# Nanobody design against a Methanotrichaceae protein adenylyltransferase

The target was a protein adenylyltransferase from Methanotrichaceae, possibly a single domain of it.

Target sequence: MGTEMTGSNKEEEGSLDEILYILSKNKPVLAERYKVKSLGVFGSQVRGEARRDSDVDILVEFEETPDLFRFMDLEDDLVALLRRRVDLVTKRALKGNIGKRILSEVVEV

Starting nanobody (VHH): QVQLQESGGGLVQAGGSLRLSCAASGSISSFYFMTWYRQAPGKQREWVATMTSDGRIWYASSVEGRFTLSRDNAKNTVYLQMNSLKPEDTAVYYCNLDKRYRDYWGQGTQVTVSS

Co-folded model of the target and the binder:
């Protein structure tokens, strides 16, 4: 049994803590279905610049590289879990200075 | 505060069926996730099946094709229909419902599958 949350539900909706909680709780599902090795959140959510309707930038690493169909299914499942738009980025796709910035700010699940 | 009570467990022979129920003391339509877990003696708790609020359902590979997760919002109840049961399905089954980032657990119901 976890600690009971208090306060306004609407004020806490979409927060980084909420996103991390949902991803952490469902990590076993994603690992089994998609061979997910790691997940992290980056971008505006982590920098404290996100609005309620901001996309959630998620960094993923796989045990086995998925085909396009499985990658899109994972993105759709993440949208369903978070009730938010998701920008799903693989660790392998990170390039140059932008990649270094993402890795320096990512909050792992 | 929402309270959960599992029921429907029991002793059944291999190949048989059981339907587990998870009755909630409040509305289940606002939950984000409705999940069943199971735990056999001496083993770690194992994920079985999850339903999201928008109706997506996922199953562990060990139970897919044999178990069906469903809900009845009018009765505030989540169901796990278990068919073609095997001795390795023997475990205490737990219902977990997540509402507004606080999850709720039932006390569990024992399922025992004999050969």
């Amino acid at each position: 049994m976890g600690t009971e949350m208090t306060g306004s539900n609407k004020e806490e909706e979409g927060s980084l803590d909420e996103i991390l909680y949902i991803l952490s709780k469902n990590k076993p599902v994603l690992a089994e279905r998609y061979k997910v090795k790691s997940l992290g959140v980056f971008g505006s959510q982590v920098r404290g610049e996100a609005r309620r309707d901001s996309d959630v930038d998620i960094l993923v690493e796989f045990e086995e590289t998925p085909d396009l169909f499985r990658f899109m299914d994972l993105e759709d499942d993440l949208v369903a879990l978070l009730r938010r738009r998701v920008d799903l980025v693989t660790k392998r796709a990170l390039k140059g200075n932008i990649g270094k910035r993402i890795l320096s700010e990512v909050v792992e699940v | 505060q929402v309270q959960l009570q599992e029921s429907g467990g029991g002793l059944v022979q291999a190949g048989g069926s059981l339907r587990l129920s998870c009755a909630a003391s409040g509305s289940i339509s606002s939950f984000y996730f409705m999940t069943w877990y199971r735990q056999a003696p001496g083993k770690q708790r194992e994920w079985v099946a999850t339903m999201t609020s928008d109706g997506r359902i996922w199953y562990a590979s060990s139970v897919e094709g044999r178990f069906t997760l469903s809900r009845d919002n009018a009765k505030n109840t989540v169901y796990l229909q278990m068919n073609s049961l095997k001795p390795e399905d023997t475990a205490v089954y737990y219902c977990n419902l997540d509402k507004r980032y606080r999850d709720y657990w039932g006390q569990g119901t024992q399922v025992t599958v004999s050969s």

The site was mostly helical, spanning target residues E18 to R33 and D76 to L81, with R83 on a loop. It mixed hydrophobic I22, V29 and L81 with charged residues such as K25, E32 and D77. Numbering is sequential along each chain and follows no antibody scheme.

All structures and binding effects here were computed, not measured. Each step was made on, and compared with, the best design so far, called the template.

## Step 1: R102L

Carrying R to L at position 102, the modelled complex appeared less stable than the template. This CDR3 arginine had only grazed target Y21, yet the variant could not be placed confidently. So faint a contact did not explain the loss, and the swap was dropped.

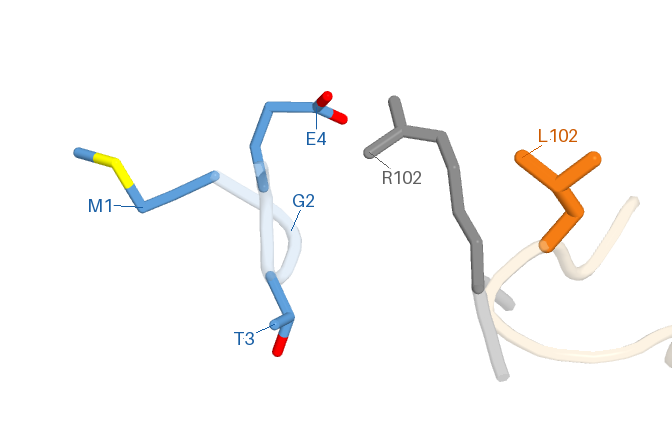
R102L near target M1 to E4, with the old side chain gray, the new one orange and target residues blue. Dashes in these pictures mark polar contacts in a single prediction; the discussion ignores those that don't recur across predictions.

## Step 2: T50I

Swapping T to I at position 50 gave a large gain in predicted affinity and a new template. In CDR2, threonine had brushed target V29, while isoleucine brushed N26 and L81. The pose shifted: binder F33 now packed against target K25, T52 against A80, and W47 hydrogen-bonded to E32, though D98 stopped packing on Y21. The benefit probably came from this reseating more than from isoleucine's own light contacts.

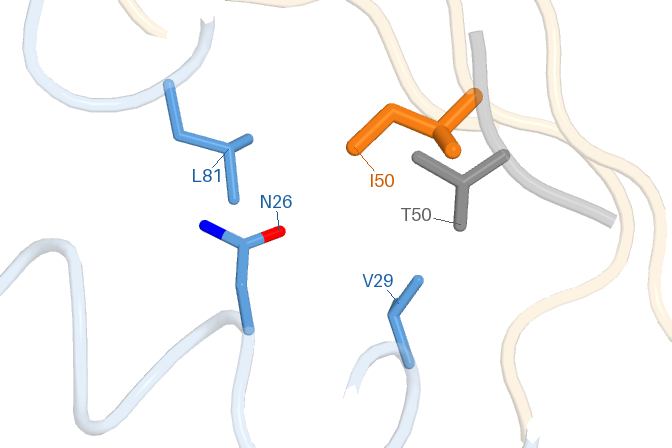
T50I with target N26, V29 and L81.

## Step 3: S30I, S53A, Y104N

Once S to I at position 30, S to A at 53 and Y to N at 104 were introduced, predicted binding was weaker. Binder position 30 lost its light touch on target R83, 53 kept one, and 104 stayed uninvolved. CDR3 gained contacts with target E18 and Y21, but CDR2 lost packing on A80 and V29, perhaps a poor trade. The template stood.

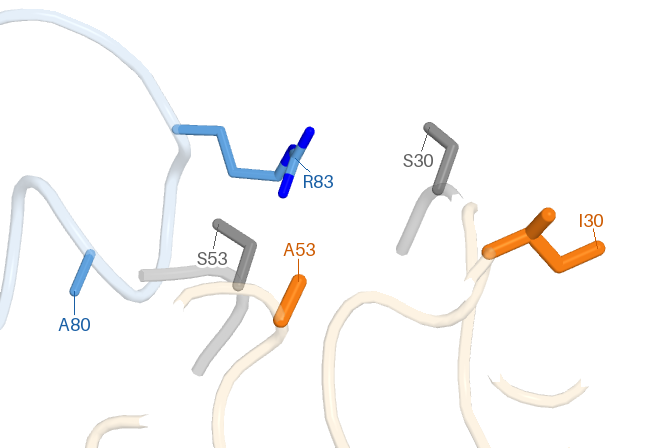
S53A and S30I with target A80 and R83.

## Step 4: S53E, D54W, Y104F

Introducing S to E at position 53, D to W at 54 and Y to F at 104 brought a steep decline in predicted binding. The binder's CDR2 residues S53 and D54 had lain lightly against target R83 and A80, while Y104 had no steady partner. Larger side chains may have crowded that edge, but no reliable pose emerged and the set was discarded.

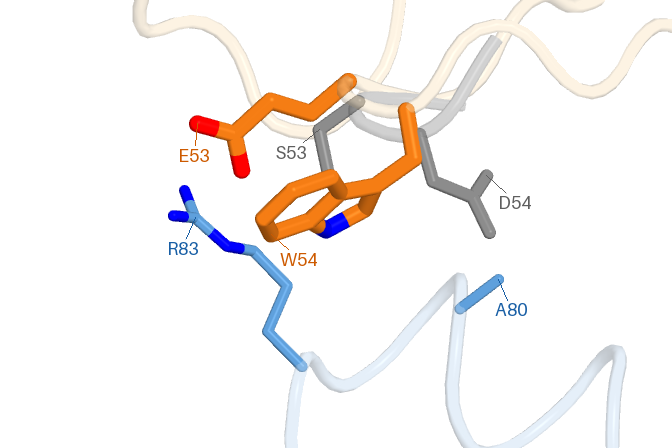
D54W and S53E laid onto the earlier pose, with target A80 and R83.

## Step 5: Y32W, R56Y, W58M

With Y to W at position 32, R to Y at 56 and W to M at 58, the predicted interaction was favoured, and this became the template. In CDR1, W32 kept packing on target E18 and I22 and added Y21, giving up R83 and a hydrogen bond to E18. In CDR2, Y56 replaced a salt bridge to target D77 with a hydrogen bond, and packed on D77 and A80 instead of D76. Binder M58 retained target R33, D77 and L81 but lost V29.

The pose shifted, bringing binder W47 and the Y59 backbone against target R33. Broad aromatic faces plausibly suited the exposed helices, though no swap could be credited alone.

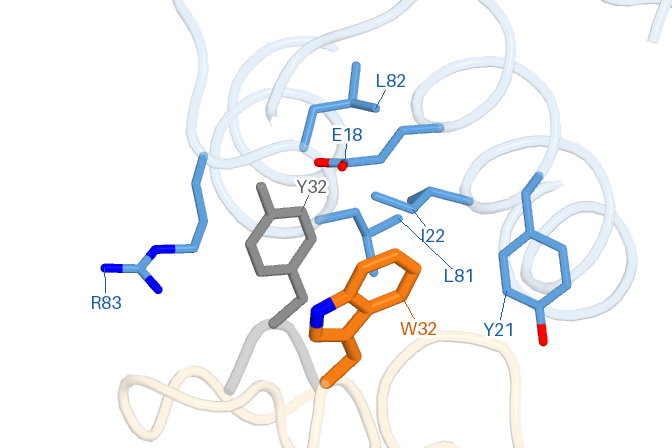
Y32W with target E18, Y21, I22 and L81 to R83.

## Step 6: F33L, T52D, D98E

Carrying F to L at position 33, T to D at 52 and D to E at 98, the modelled complex appeared far less stable and had no dependable pose. Binder F33 had covered target I22, N26 and L81, and T52 had skimmed A80 and L81. In CDR3, D98 had hydrogen-bonded to target Y21 and formed a salt bridge with K25. Glutamate preserved the charge, but its extra length may have spoiled that geometry. None was kept.

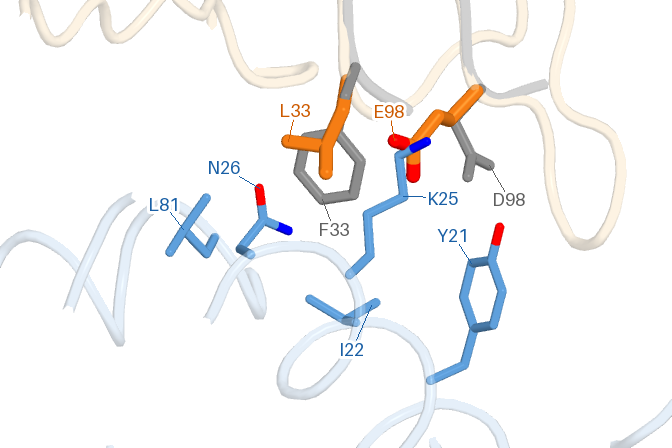
D98E and F33L laid onto the earlier pose, with target Y21, I22, K25, N26 and L81.

## Step 7: R102K

Swapping R to K at position 102 left predicted affinity about level. The binder's arginine had no steady partner and lysine only grazed target Y21, consistent with a conservative change at the periphery. The template kept arginine.

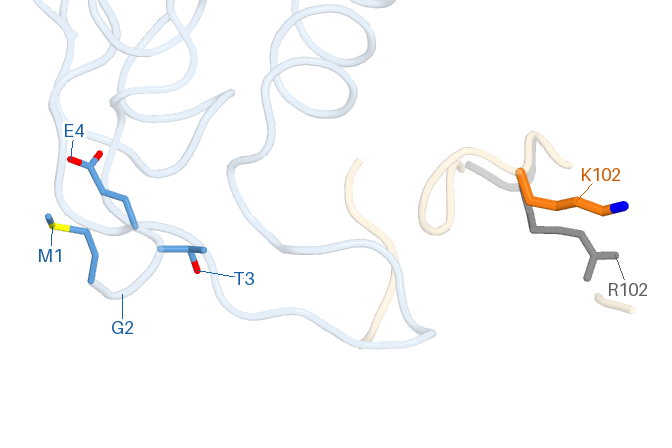
R102K near target M1 to E4.

## Step 8: F33L, R100K, R102L

Once F to L at position 33, R to K at 100 and R to L at 102 were introduced, predicted binding was much weaker, with no trustworthy pose. Binder R100 had only skimmed target E18 and R102 had no steady contact, so losing the F33 ring over target I22 and L81 was a natural suspect. However, L102 alone had already unsettled the starting design. The set was dropped.

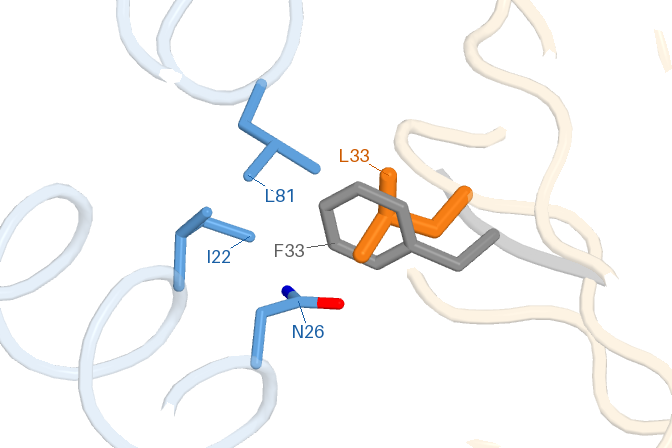
F33L with target I22, N26 and L81.

## Step 9: W32K, Y56K, N96W

Introducing W to K at position 32, Y to K at 56 and N to W at 96 produced a sharp fall in predicted binding. No pose was convincing, and the template stayed. Lysines might seem to suit target E18 and D77, but they replaced rings that had packed there. Binder N96, in CDR3, also lost the amide that had hydrogen-bonded to target K25.

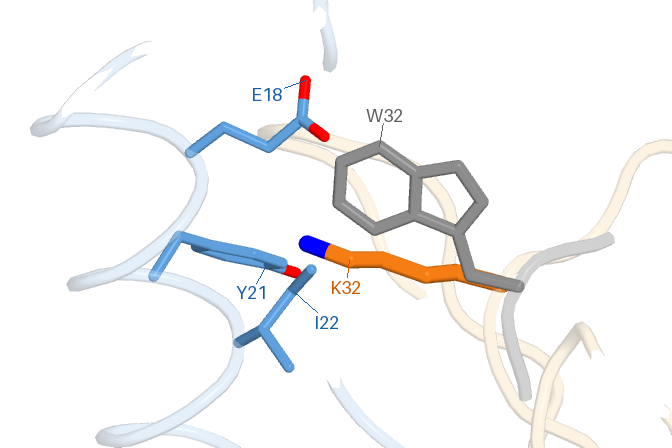
W32K laid onto the earlier pose, with target E18, Y21 and I22.

## Step 10: M58F, Y59Q, R102Q

With M to F at position 58, Y to Q at 59 and R to Q at 102, the predicted interaction was strongly disfavoured. Binder F58 added target V29 to methionine's contacts, and Q102 stayed clear. However, the backbone hydrogen bond from binder position 59 to target R33 vanished, as did W47's packing there. That loosening may have outweighed gains elsewhere, and the swaps were discarded.

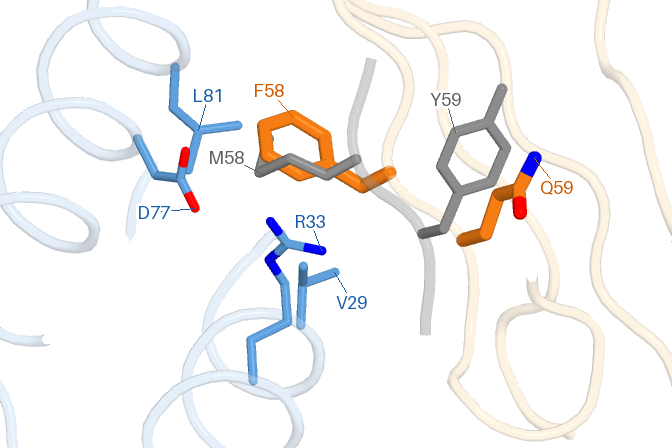
M58F and Y59Q with target V29, R33, D77 and L81.

## Step 11: F33W, T52G, Y101R

Carrying F to W at position 33, T to G at 52 and Y to R at 101, the modelled complex appeared much less stable. Binder W33 kept target I22 but traded N26 and L81 for Y21 and K25, while G52 made no steady contact. In CDR3, R101 stayed on target Y21 and reached D17. Binder N96 lost its hydrogen bond to target K25 and D98 its packing there, possibly displaced by the larger ring. The template held.

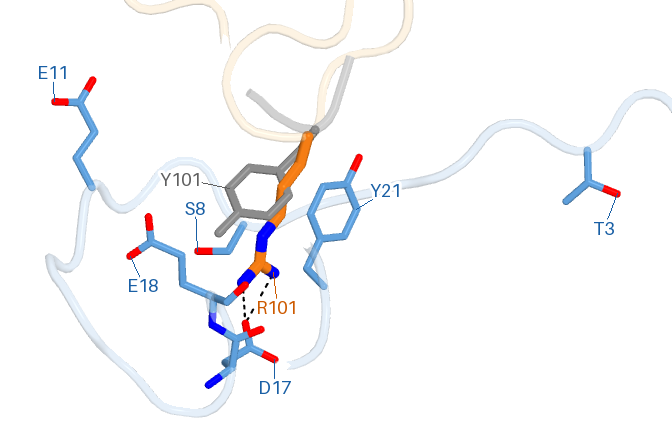
Y101R with nearby target residues including D17, E18 and Y21.

## Step 12: W32V, S53E, Y101I

Swapping W to V at position 32, S to E at 53 and Y to I at 101 caused a large loss of predicted affinity. The pose shifted and none of the new residues held a steady contact. The binder had shed rings that packed on target Y21, which smaller branched side chains probably could not replace, along with S53's hydrogen bond to target R83. Nothing was retained.

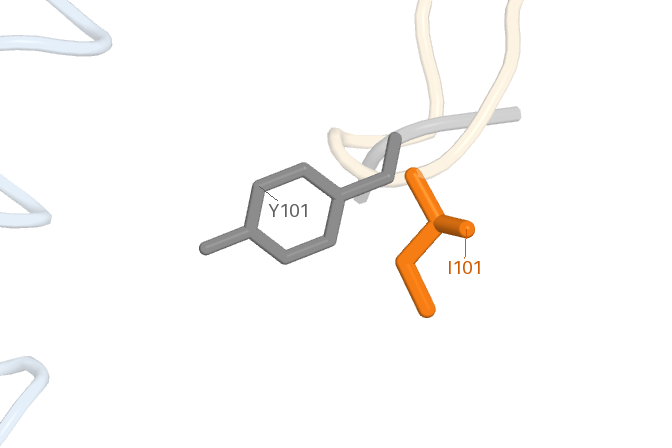
Y101I with the old binder laid onto the new pose and no target residue close enough to draw.

## Step 13: D54Y, N96P, D98N

Once D to Y at position 54, N to P at 96 and D to N at 98 were introduced, predicted binding was far weaker and the pose uncertain. Binder D54 had merely brushed target R83, so the likelier damage lay at target K25. Proline could not supply N96's side-chain hydrogen bond, nor asparagine D98's charge. The set was rejected.

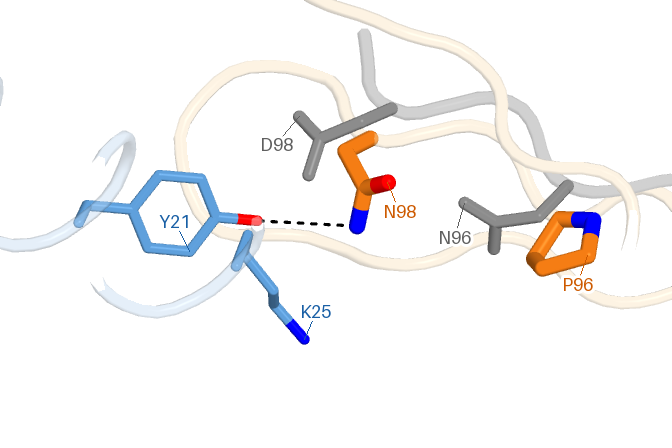
D98N and N96P with target Y21 and K25.

## Step 14: S53Q, D98Y, Y101H

Introducing S to Q at position 53, D to Y at 98 and Y to H at 101 led to a large decline in predicted binding. Binder Q53 still hydrogen-bonded to target R83, and Y98 and H101 both bonded to target E18. Those additions apparently could not repay the loss of D98's salt bridge to target K25 and hydrogen bond to Y21. The template was unchanged.

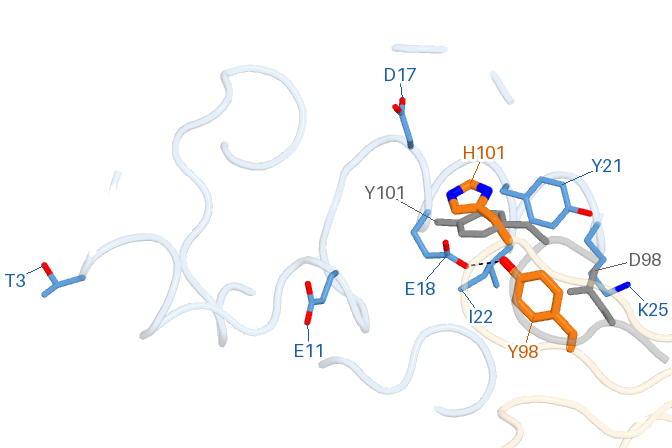
Y101H and D98Y with nearby target residues including E18, Y21 and K25.

## Step 15: F33G, T52V, Y56F

With F to G at position 33, T to V at 52 and Y to F at 56, the predicted interaction was heavily disfavoured, and no pose could be trusted. Glycine removed the binder's ring over target I22 and L81, and phenylalanine lacked the hydroxyl to bond with target D77. Either could have mattered more than the light contacts at binder position 52. All were dropped.

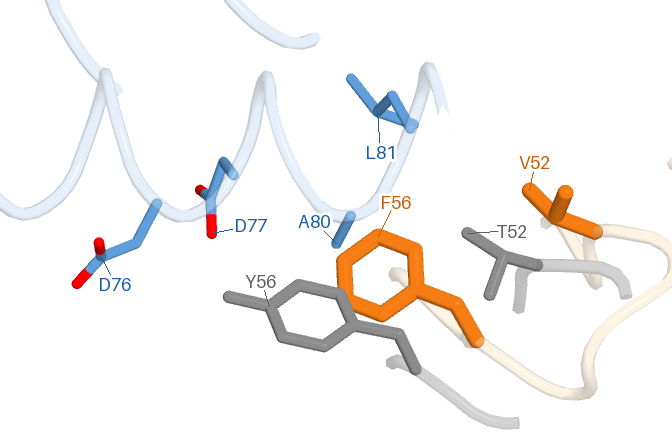
Y56F and T52V with target D76, D77, A80 and L81.

## Step 16: F33L, S53L, R100Y

Carrying F to L at position 33, S to L at 53 and R to Y at 100, the modelled complex appeared less stable. Binder L33 reached only target K25, abandoning I22, N26 and L81, and L53 could not keep the hydrogen bond to target R83. Binder Y100 gained packing and a hydrogen bond at target E18, seemingly too little to compensate. The template remained.

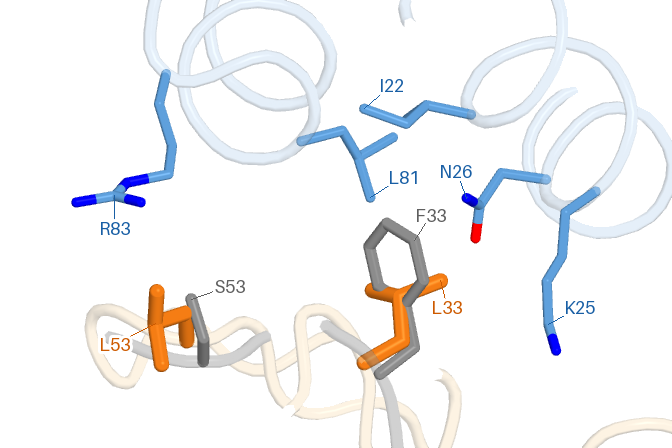
F33L and S53L with target I22, K25, N26, L81 and R83.

## Step 17: I50T, I57T, R102E

Swapping I to T at positions 50 and 57 and R to E at 102 raised predicted affinity and gave a new template. Binder position 50 went from packing on target V29 to grazing V29 and N26, while 57 and 102 had no steady contacts before or after. Elsewhere, binder F33 gained target K25, D54 formed a salt bridge with R83, and M58 exchanged R33 for V29. The benefit seemed indirect and could not be assigned to one swap, but isoleucine at 50 was evidently dispensable in this setting.

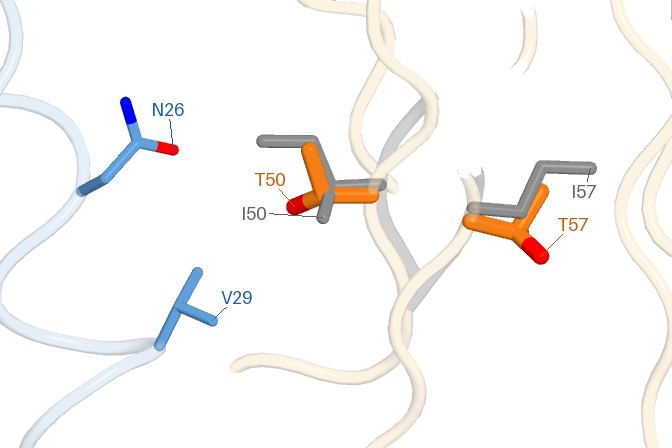
I50T and I57T with target N26 and V29.

## The resulting design

Step 17 gave the best design overall, with a confidently modelled interface and predicted binding far above the start. It differed from the starting nanobody by W32, Y56, T57, M58 and E102.

Final sequence: QVQLQESGGGLVQAGGSLRLSCAASGSISSFWFMTWYRQAPGKQREWVATMTSDGYTMYASSVEGRFTLSRDNAKNTVYLQMNSLKPEDTAVYYCNLDKRYEDYWGQGTQVTVSS

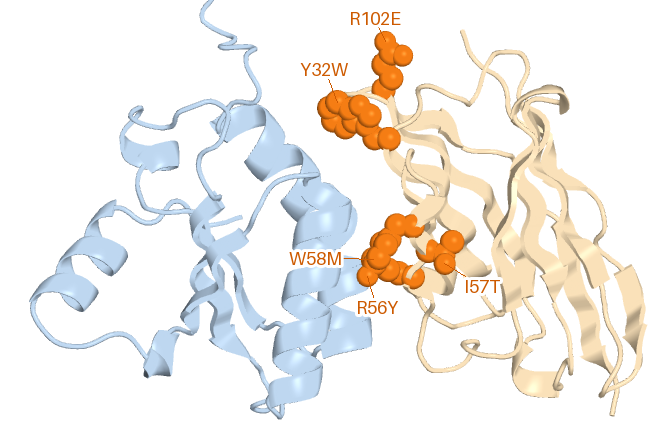
The final complex, with the target pale blue, the binder pale orange and side chains that differ from the start as orange spheres.

## What this target wants

The predictions favoured aromatic cover on the helices: binder W32 over target E18, Y21 and I22, and binder F33 over target I22, K25, N26 and L81. They also favoured binder Y56, whose ring and hydroxyl met target A80 and D77, alongside flexible, hydrophobic M58 on target V29, D77 and L81.

Target K25 was best served by short polar and acidic side chains, namely binder N96, D98 and D103, with D98 also bonding to target Y21. At the edges, binder D54 paired with target R83, while framework W47, S61 and E64 and the Y59 backbone held target E32 and R33.

The predictions argued against replacing binder F33, N96 or D98, removing the rings at 32, 56 or 101, or changing S53. These swaps were all tried in combinations, so individual blame remained uncertain. Binder position 102 accepted lysine, and glutamate in combination, but fared poorly with leucine. Extra contacts near target E18 did not rescue designs that had weakened the hold on K25 or L81.